Designing a nanobody against a bacterial thioesterase-like protein

The starting design is a 126-residue nanobody (VHH) that sits on a bacterial fluoroacetyl-CoA-specific thioesterase-like domain-containing protein.

Target: MLKQGLTGEAAMKVAKGNTAMEVGSGSVPVFATPMLVALMENAAINALKGQLEDGQTTVGMKVDVAHTAATPIDMTVTAHAELVEVEGRRLRFKVTAVDDAGPVGEGTHDRFVVDQAKFMAKVEQKSG

Starting design: QVQLQESGGGLVQPGGSLRLSCAASGFTISGYSLYWVRQAPEKGLEWVSTIFESSNFIYYKDSVKGRFTVSRDNAKNTLYLQMNSLKPEDAAQYYCAKRLSSPGGGLVDFLDNLYRGQGTQVTVSS

Predicted complex (target, then binder):
């Protein structure tokens, strides 16, 4: 049952492969902003575990996040998501993240509920 | 004008408890993420805990988990830090803080971009 207050968590250790330098989002070897966004999306997905109907999934549709501190290699970033609004098939989350030294990001993230088979059928039609 | 005023510090024995208060004025605390930070003599500023805006998520530095509890009272516009089982390493000047709207201190450490009150001293000794 999708309702306000569902929460989820995800964590990621910073390594060479998820730094800004390696993913192409910057020139320094710290946790990449796109990877923070991905982690926050994963936390939101985890908040919905067991709450969707058979055949349903969600796709990301909006991200509005501030990345407010850098995290070095070998430190862990932990993100949390809370479902704060349900409007039809649109789901809005408040998302937050911390590392061992404190807050590193916060904002909102919207996801849209889709039937996975129908969604992928439409996507595949674009290629062919 | 934004103001944060901490109180409730004092001298306590190891294992003792203190409750810190942070009275806010010039803004409504329910709309902001708020922080407790501390500074021991000859040490840098250290993050202690965060209560994030409207999400009810509260995070603690590992060394204080299970001993410290953050809460807020929106009606009194006040943030609290309940400190139990205090240790000598907890002795510090404690500050409540909010994030500055502009990151003038850079983007390495969130501690560089905080507005904080004048602090309240916690001393732990026998």
């Amino acid at each position: 049952m999708l309702k306000q207050g569902l929460t989820g968590e995800a964590a990621m250790k910073v390594a060479k492969g998820n730094t800004a330098m390696e993913v192409g989002s910057g020139s320094v070897p710290v946790f990449a902003t796109p990877m923070l966004v991905a982690l926050m999306e994963n936390a939101a997905i985890n908040a919905l575990k067991g709450q969707l109907e058979d055949g349903q999934t969600t796709v990301g549709m909006k991200v509005d996040v501030a990345h407010t501190a850098a995290t070095p290699i070998d430190m862990t970033v932990t993100a949390h998501a809370e479902l704060v609004e349900v409007e039809g098939r649109r789901l809005r989350f408040k998302v937050t993240a911390v590392d061992d030294a404190g807050p590193v990001g916060e904002g909102t993230h919207d996801r849209f509920v889709v039937d996975q088979a129908k969604f992928m059928a439409k996507v595949e039609q674009k290629s062919g | 004008q934004v103001q944060l005023q901490e109180s409730g510090g004092g001298l306590v024995q190891p294992g003792g408890s203190l409750r810190l208060s942070c009275a806010a004025s010039g803004f409504t605390i329910s709309g902001y993420s708020l922080y407790w930070v501390r500074q021991a003599p000859e040490k840098g500023l250290e993050w202690v805990s965060t209560i994030f805006e409207s999400s009810n998520f509260i995070y603690y530095k590992d060394s204080v988990k299970g001993r410290f509890t953050v809460s807020r009272d929106n009606a009194k516009n006040t943030l609290y830090l309940q400190m139990n089982s205090l240790k000598p390493e907890d002795a510090a000047q404690y500050y409540c803080a909010k994030r500055l709207s502009s990151p003038g201190g850079g983007l390495v450490d969130f501690l560089d971009n905080l507005y904080r009150g004048q602090g309240t001293q916690v001393t732990v000794s026998s």

Every structure and every effect on binding described here is computed, not measured. Numbering runs sequentially along each chain and follows no antibody scheme.

The nanobody lies against a face built mostly of β-strands. In CDR2, F52 rests on target T96, V98, P103 and E106, F57 covers target T7, H80, A81 and E82, Y59 hydrogen-bonds to target H80 and T96, and E53 forms a salt bridge with target K94. Binder Y35, W47, T50 and F110 gather around target P103. Binder S33 and R99 make polar contacts with target E106, while binder L107 and V108 pair their backbone with that of target A70.

Each trial mutates the parent sequence, meaning the best binder so far. Mutations are carried forward only when the variant improves on it.

1. F52Y with N56R: no predicted change in binding. In the parent sequence, F52 lies across the strands near target T96, and N56 only grazes target E82. The mutations add a hydroxyl to the ring and a positive charge near that glutamate. The variant cannot be placed reliably on the target, so we cannot tell whether either group finds a partner. The parent sequence stays.

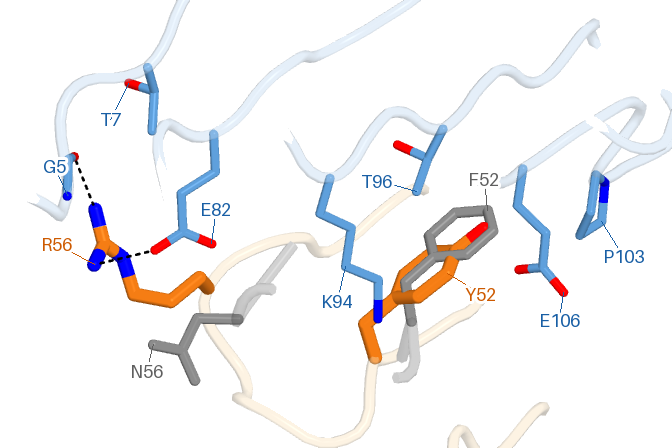
F52Y and N56R near target G5, T7, E82, K94, T96, P103 and E106, with old side chains gray, new ones orange and target residues blue. Each close-up shows one of several predicted models, with close polar atoms joined by dashes; only those that persist from model to model count as bonds in the text.

2. Of the parent sequence and the S55A, F57L variant, the better predicted binder is the parent. S55 only brushes target E82 and K94, whereas F57 spreads over target T7, H80, A81 and E82. Leucine may fit that patch less well than the ring, but the variant has no dependable pose, and losing the serine hydroxyl could also matter.

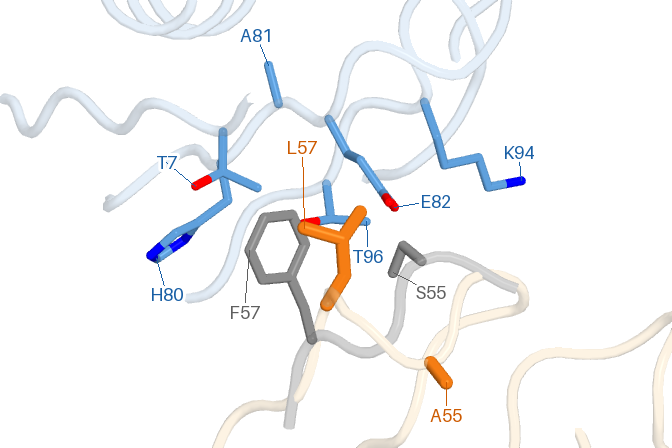
F57L and S55A beside target T7, H80, A81, E82 and K94.

3. With F52Y and F57I, the binder may well bind the target more avidly, according to the prediction. Both footprints narrow, Y52 to target T96 and I57 to target H80. Elsewhere, binder W47 reaches target D100, S54 hydrogen-bonds to target E82, and Y59 bonds to the backbone of target H80. Binder S33, T50 and R99 lose contact with target E106, P103 and T68, respectively. Since F52Y also appeared in trial 1, it is tempting to think that compact, β-branched isoleucine lets CDR2 settle better, but neither mutation is isolated. Both are carried forward.

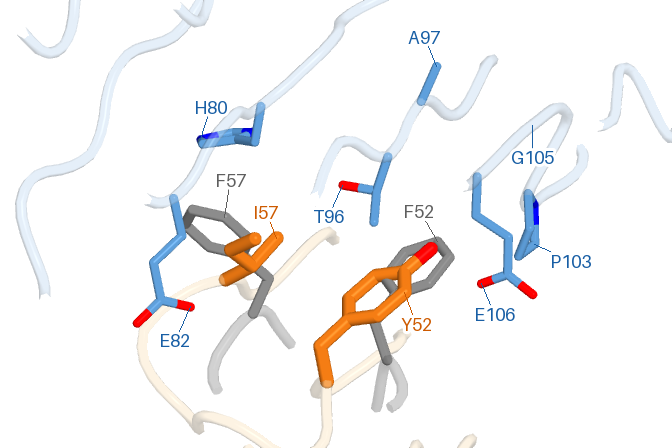
F52Y and F57I with target H80, E82, T96, P103 and E106.

4. Relative to the parent sequence, Y35W with I57A is predicted to bind far worse. Y35, in CDR1, leans on target P103, and I57 on target H80. Tryptophan may crowd the proline, while alanine may be too short to reach the histidine. With no trustworthy pose for the variant, either explanation remains open.

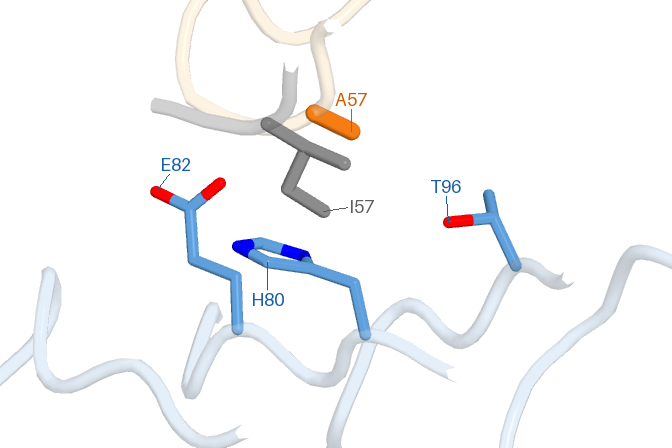
I57A beside target H80, E82 and T96.

5. Introducing Y35I and S54I into the binder sharply lowers its predicted affinity for the target. The first removes the ring that meets target P103, and the second removes the hydroxyl available to target E82. Aromatic rings stack well on proline, and a carboxylate favors a hydrogen-bond donor over a hydrocarbon. Both losses are plausible causes, although the variant's placement is too uncertain to confirm them.

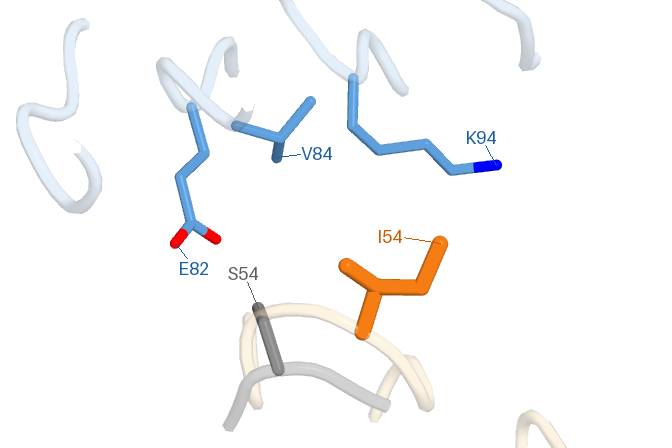
S54I near target E82, V84 and K94.

6. N56R with V108G: a better predicted binder. By now N56 hydrogen-bonds to target E82. Arginine turns this into a salt bridge and extends to target G5 and T7, and binder I57 also settles against target E82. Position 108, in CDR3, only skims the target near T68 before and after. The contacts point to arginine, yet it brought no net gain in trial 1, so any benefit may depend on I57 next door or on V108G. Both mutations join the parent sequence.

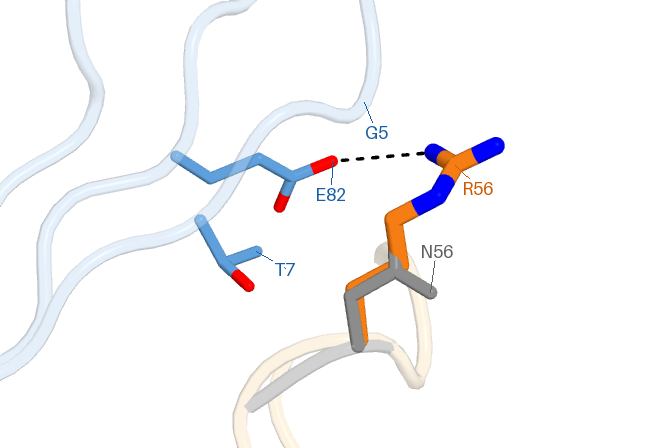
N56R with target G5, T7 and E82.

7. Between the parent sequence and the Y52A, L107G variant, the prediction favors the parent. Alanine gives up the tyrosine's contact with target T96, while position 107 has no lasting contact in either form. Binder E53 regains its salt bridge with target K94, but I57 slips off target E82 and Y59 off target A97. The ring at 52 may therefore help seat the rest of CDR2.

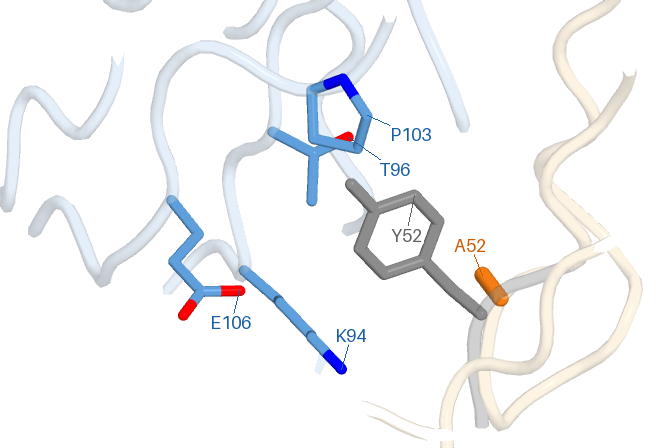
Y52A near target K94, T96, P103 and E106.

8. With Y52W and F110K, the binder is expected to bind the target far less avidly. In the parent sequence, Y52 rests on target T96 and F110, in CDR3, on target P103. The indole may be too bulky, and lysine puts a charge where a ring met a nonpolar surface. No reliable pose emerges to separate these possibilities.

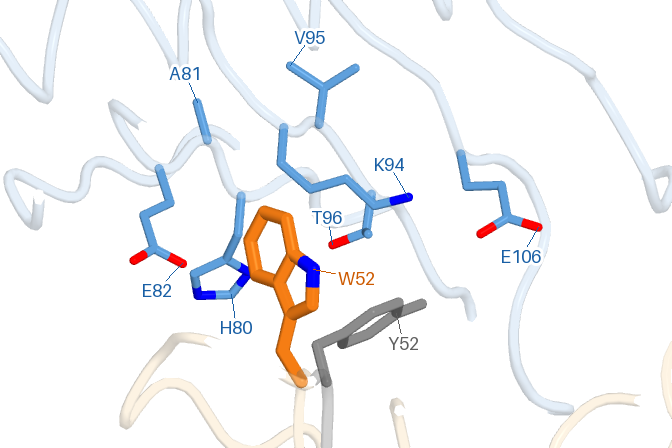
Y52W among target H80, E82, K94, T96 and E106.

9. Relative to the parent sequence, E53P with R56H probably binds worse, as modelled. Histidine still touches and hydrogen-bonds to target E82, but lacks the salt bridge and the reach to target G5 and T7. Proline drops a faint contact with target K94 and restricts the CDR2 backbone, and binder Y59 loses target T78. The result fits a preference for a long cation at 56, though proline may share the blame.

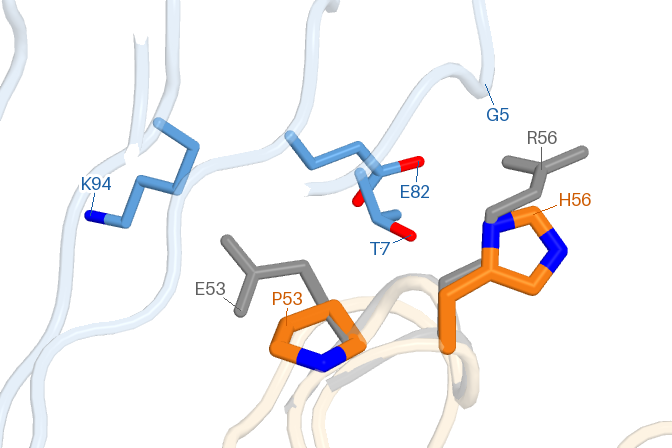
R56H and E53P with target G5, T7, E82 and K94.

10. Introducing R56S and I57F greatly lowers the binder's computed affinity. Serine has neither the charge to pair with target E82 nor arginine's reach toward target G5 and T7. Phenylalanine restores the starting ring where isoleucine now fits against target H80 and E82. The variant cannot be positioned with confidence, but disturbing both neighbors may undo the fit around that glutamate.

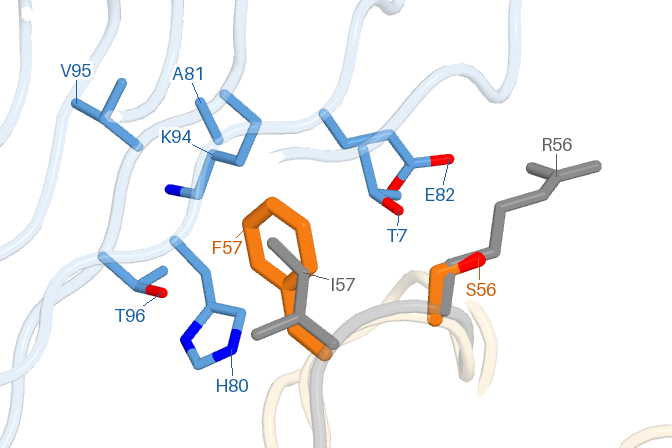
I57F and R56S near target T7, H80, A81, E82 and T96.

11. R99G with G104S: a worse binder, by prediction. Glycine at 99 abolishes the salt bridge from CDR3 to target E106, whereas binder position 104 holds no steady contact either way. The lost charge pair is the simplest explanation, although moving a glycine from one position to another may also change how the loop bends.

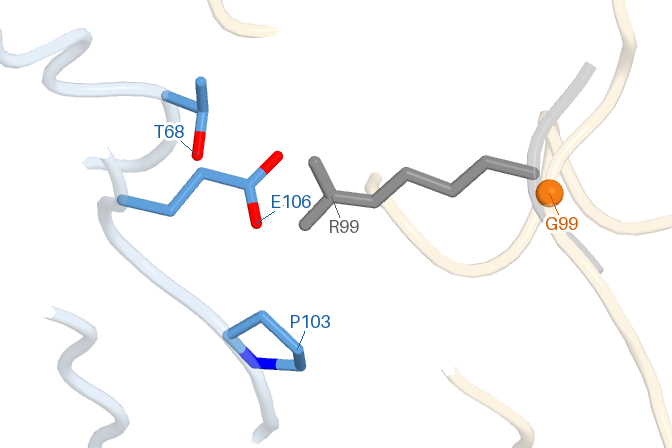
R99G beside target T68, P103 and E106.

12. Of the parent sequence and the Y35R, E53D variant, the better predicted binder is the parent, by a wide margin. At this stage Y35 only grazes target P103, and E53 only grazes target K94. Such light contacts do not explain so large a drop, and the variant has no dependable pose. Y35 may help support the binder's own surface, a job for which a charged side chain would be poorly suited.

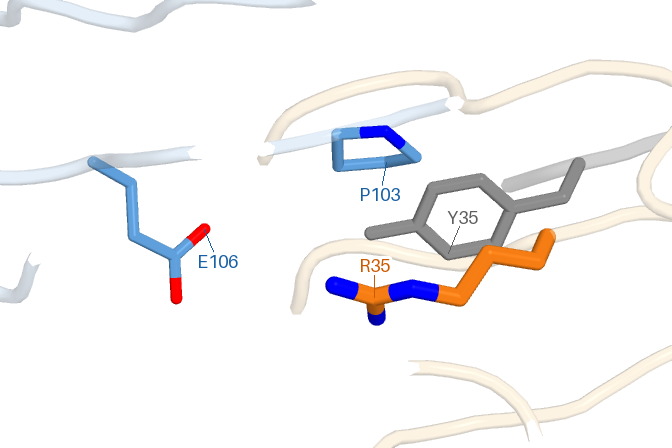
Y35R near target P103 and E106.

13. With E53Q and Y59R, the modelled binder may well bind the target far less avidly. E53 has only its slight contact with target K94. Y59, however, lies against target T78, H80, T96, A97 and V98, and hydrogen-bonds to the backbone and side chains of target H80 and T96. Arginine can donate hydrogen bonds but cannot reproduce a rigid ring tipped with a hydroxyl. Y59R is thus the likelier cause, though the variant's placement is uncertain.

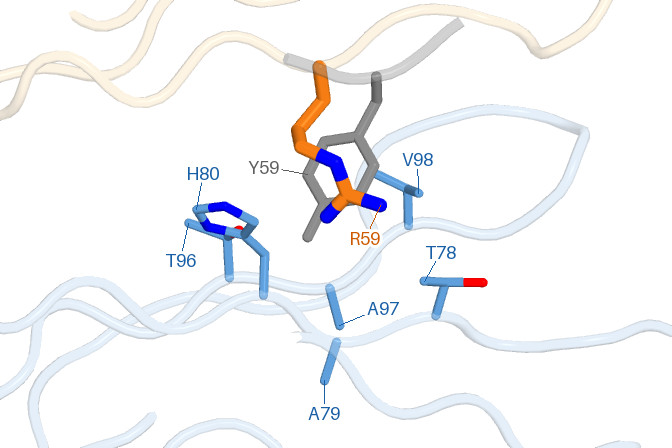
Y59R among target T78, H80, T96, A97 and V98.

14. Relative to the parent sequence, S55G with G106F is predicted to bind better. Binder position 55 has no steady target contact before or after, and F106 does not keep even glycine's light touch on target T68. The gain appears elsewhere, as binder Y52 comes to rest on target K94. Direct contacts at the mutated sites do not explain the result, which may reflect altered loop shapes. Both mutations are kept.

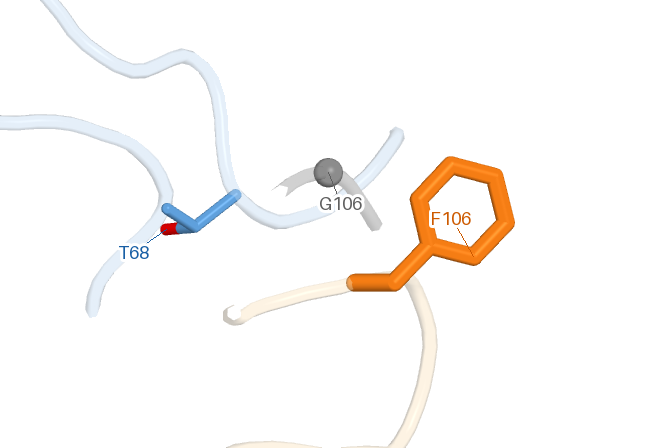
G106F near target T68, with the old binder laid onto the new pose.

15. Introducing R99I and F106H steeply lowers the binder's expected affinity. In this parent sequence, R99 only brushes target P103 and E106, F106 has no lasting contact, and the variant cannot be placed reliably. Removing a positive charge near target E106 may hurt, as suggested by trial 11, but the contacts do not account for the size of the drop.

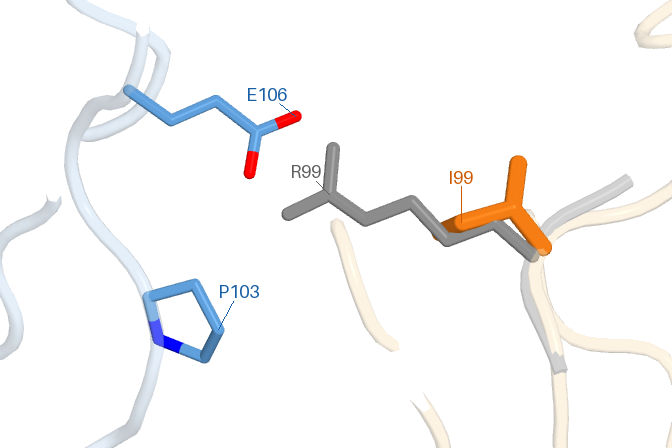
R99I near target P103 and E106, with the variant laid onto the earlier design's pose.

16. I58Y with G105Q: a better binder, as computed. Position 58, in CDR2, only skims target H80 with either side chain, and binder position 105 makes no steady contact. The new contact is between the binder's own P103 and target E106. Replacing a glycine may steady CDR3, but the effect seems indirect and cannot be assigned to either mutation. Both are carried forward.

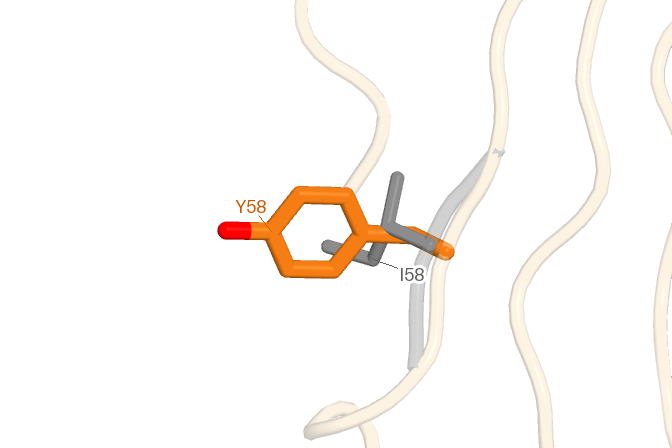
I58Y, with no target residue close enough to be drawn.

The variant from trial 16 is the best overall and is predicted to bind far better than the starting design. It carries F52Y, S55G, N56R, F57I, I58Y, G105Q, G106F and V108G, and its interface is modelled with confidence.

Final design: QVQLQESGGGLVQPGGSLRLSCAASGFTISGYSLYWVRQAPEKGLEWVSTIYESGRIYYYKDSVKGRFTVSRDNAKNTLYLQMNSLKPEDAAQYYCAKRLSSPGQFLGDFLDNLYRGQGTQVTVSS

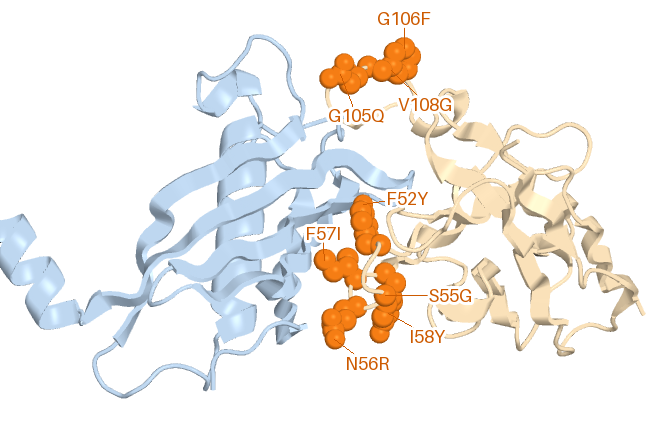
The whole final complex, with the target pale blue, the binder pale orange and side chains that differ from the start as orange spheres.

For this target, the predictions favor a binder whose CDR2 fits closely across the exposed strands. That means tyrosine at 59 to pack and hydrogen-bond around target H80 and T96, tyrosine at 52 over target K94 and T96, and compact, branched isoleucine at 57. Target E82 is best served by a small hydrogen-bond donor at binder position 54 and a long cation at 56.

Around this core, the favored design sets aromatic W47 and F110 against target P103 and retains Y35. It also answers acidic residues with positive ones, pairing binder K61 with target D100 and binder R99 with target E106. Loop positions with little direct contact, such as 55, 58, 105 and 106, can offer gains, though changes there are hard to anticipate.

The predictions argue against replacing binder Y35 or Y59, using alanine or tryptophan at 52, making 54 hydrophobic, shrinking 57 to alanine, removing the charge at 56 or 99, or adding one at 110. Because each of these changes came with a second mutation, they are warnings drawn from pairs rather than proven single-residue effects.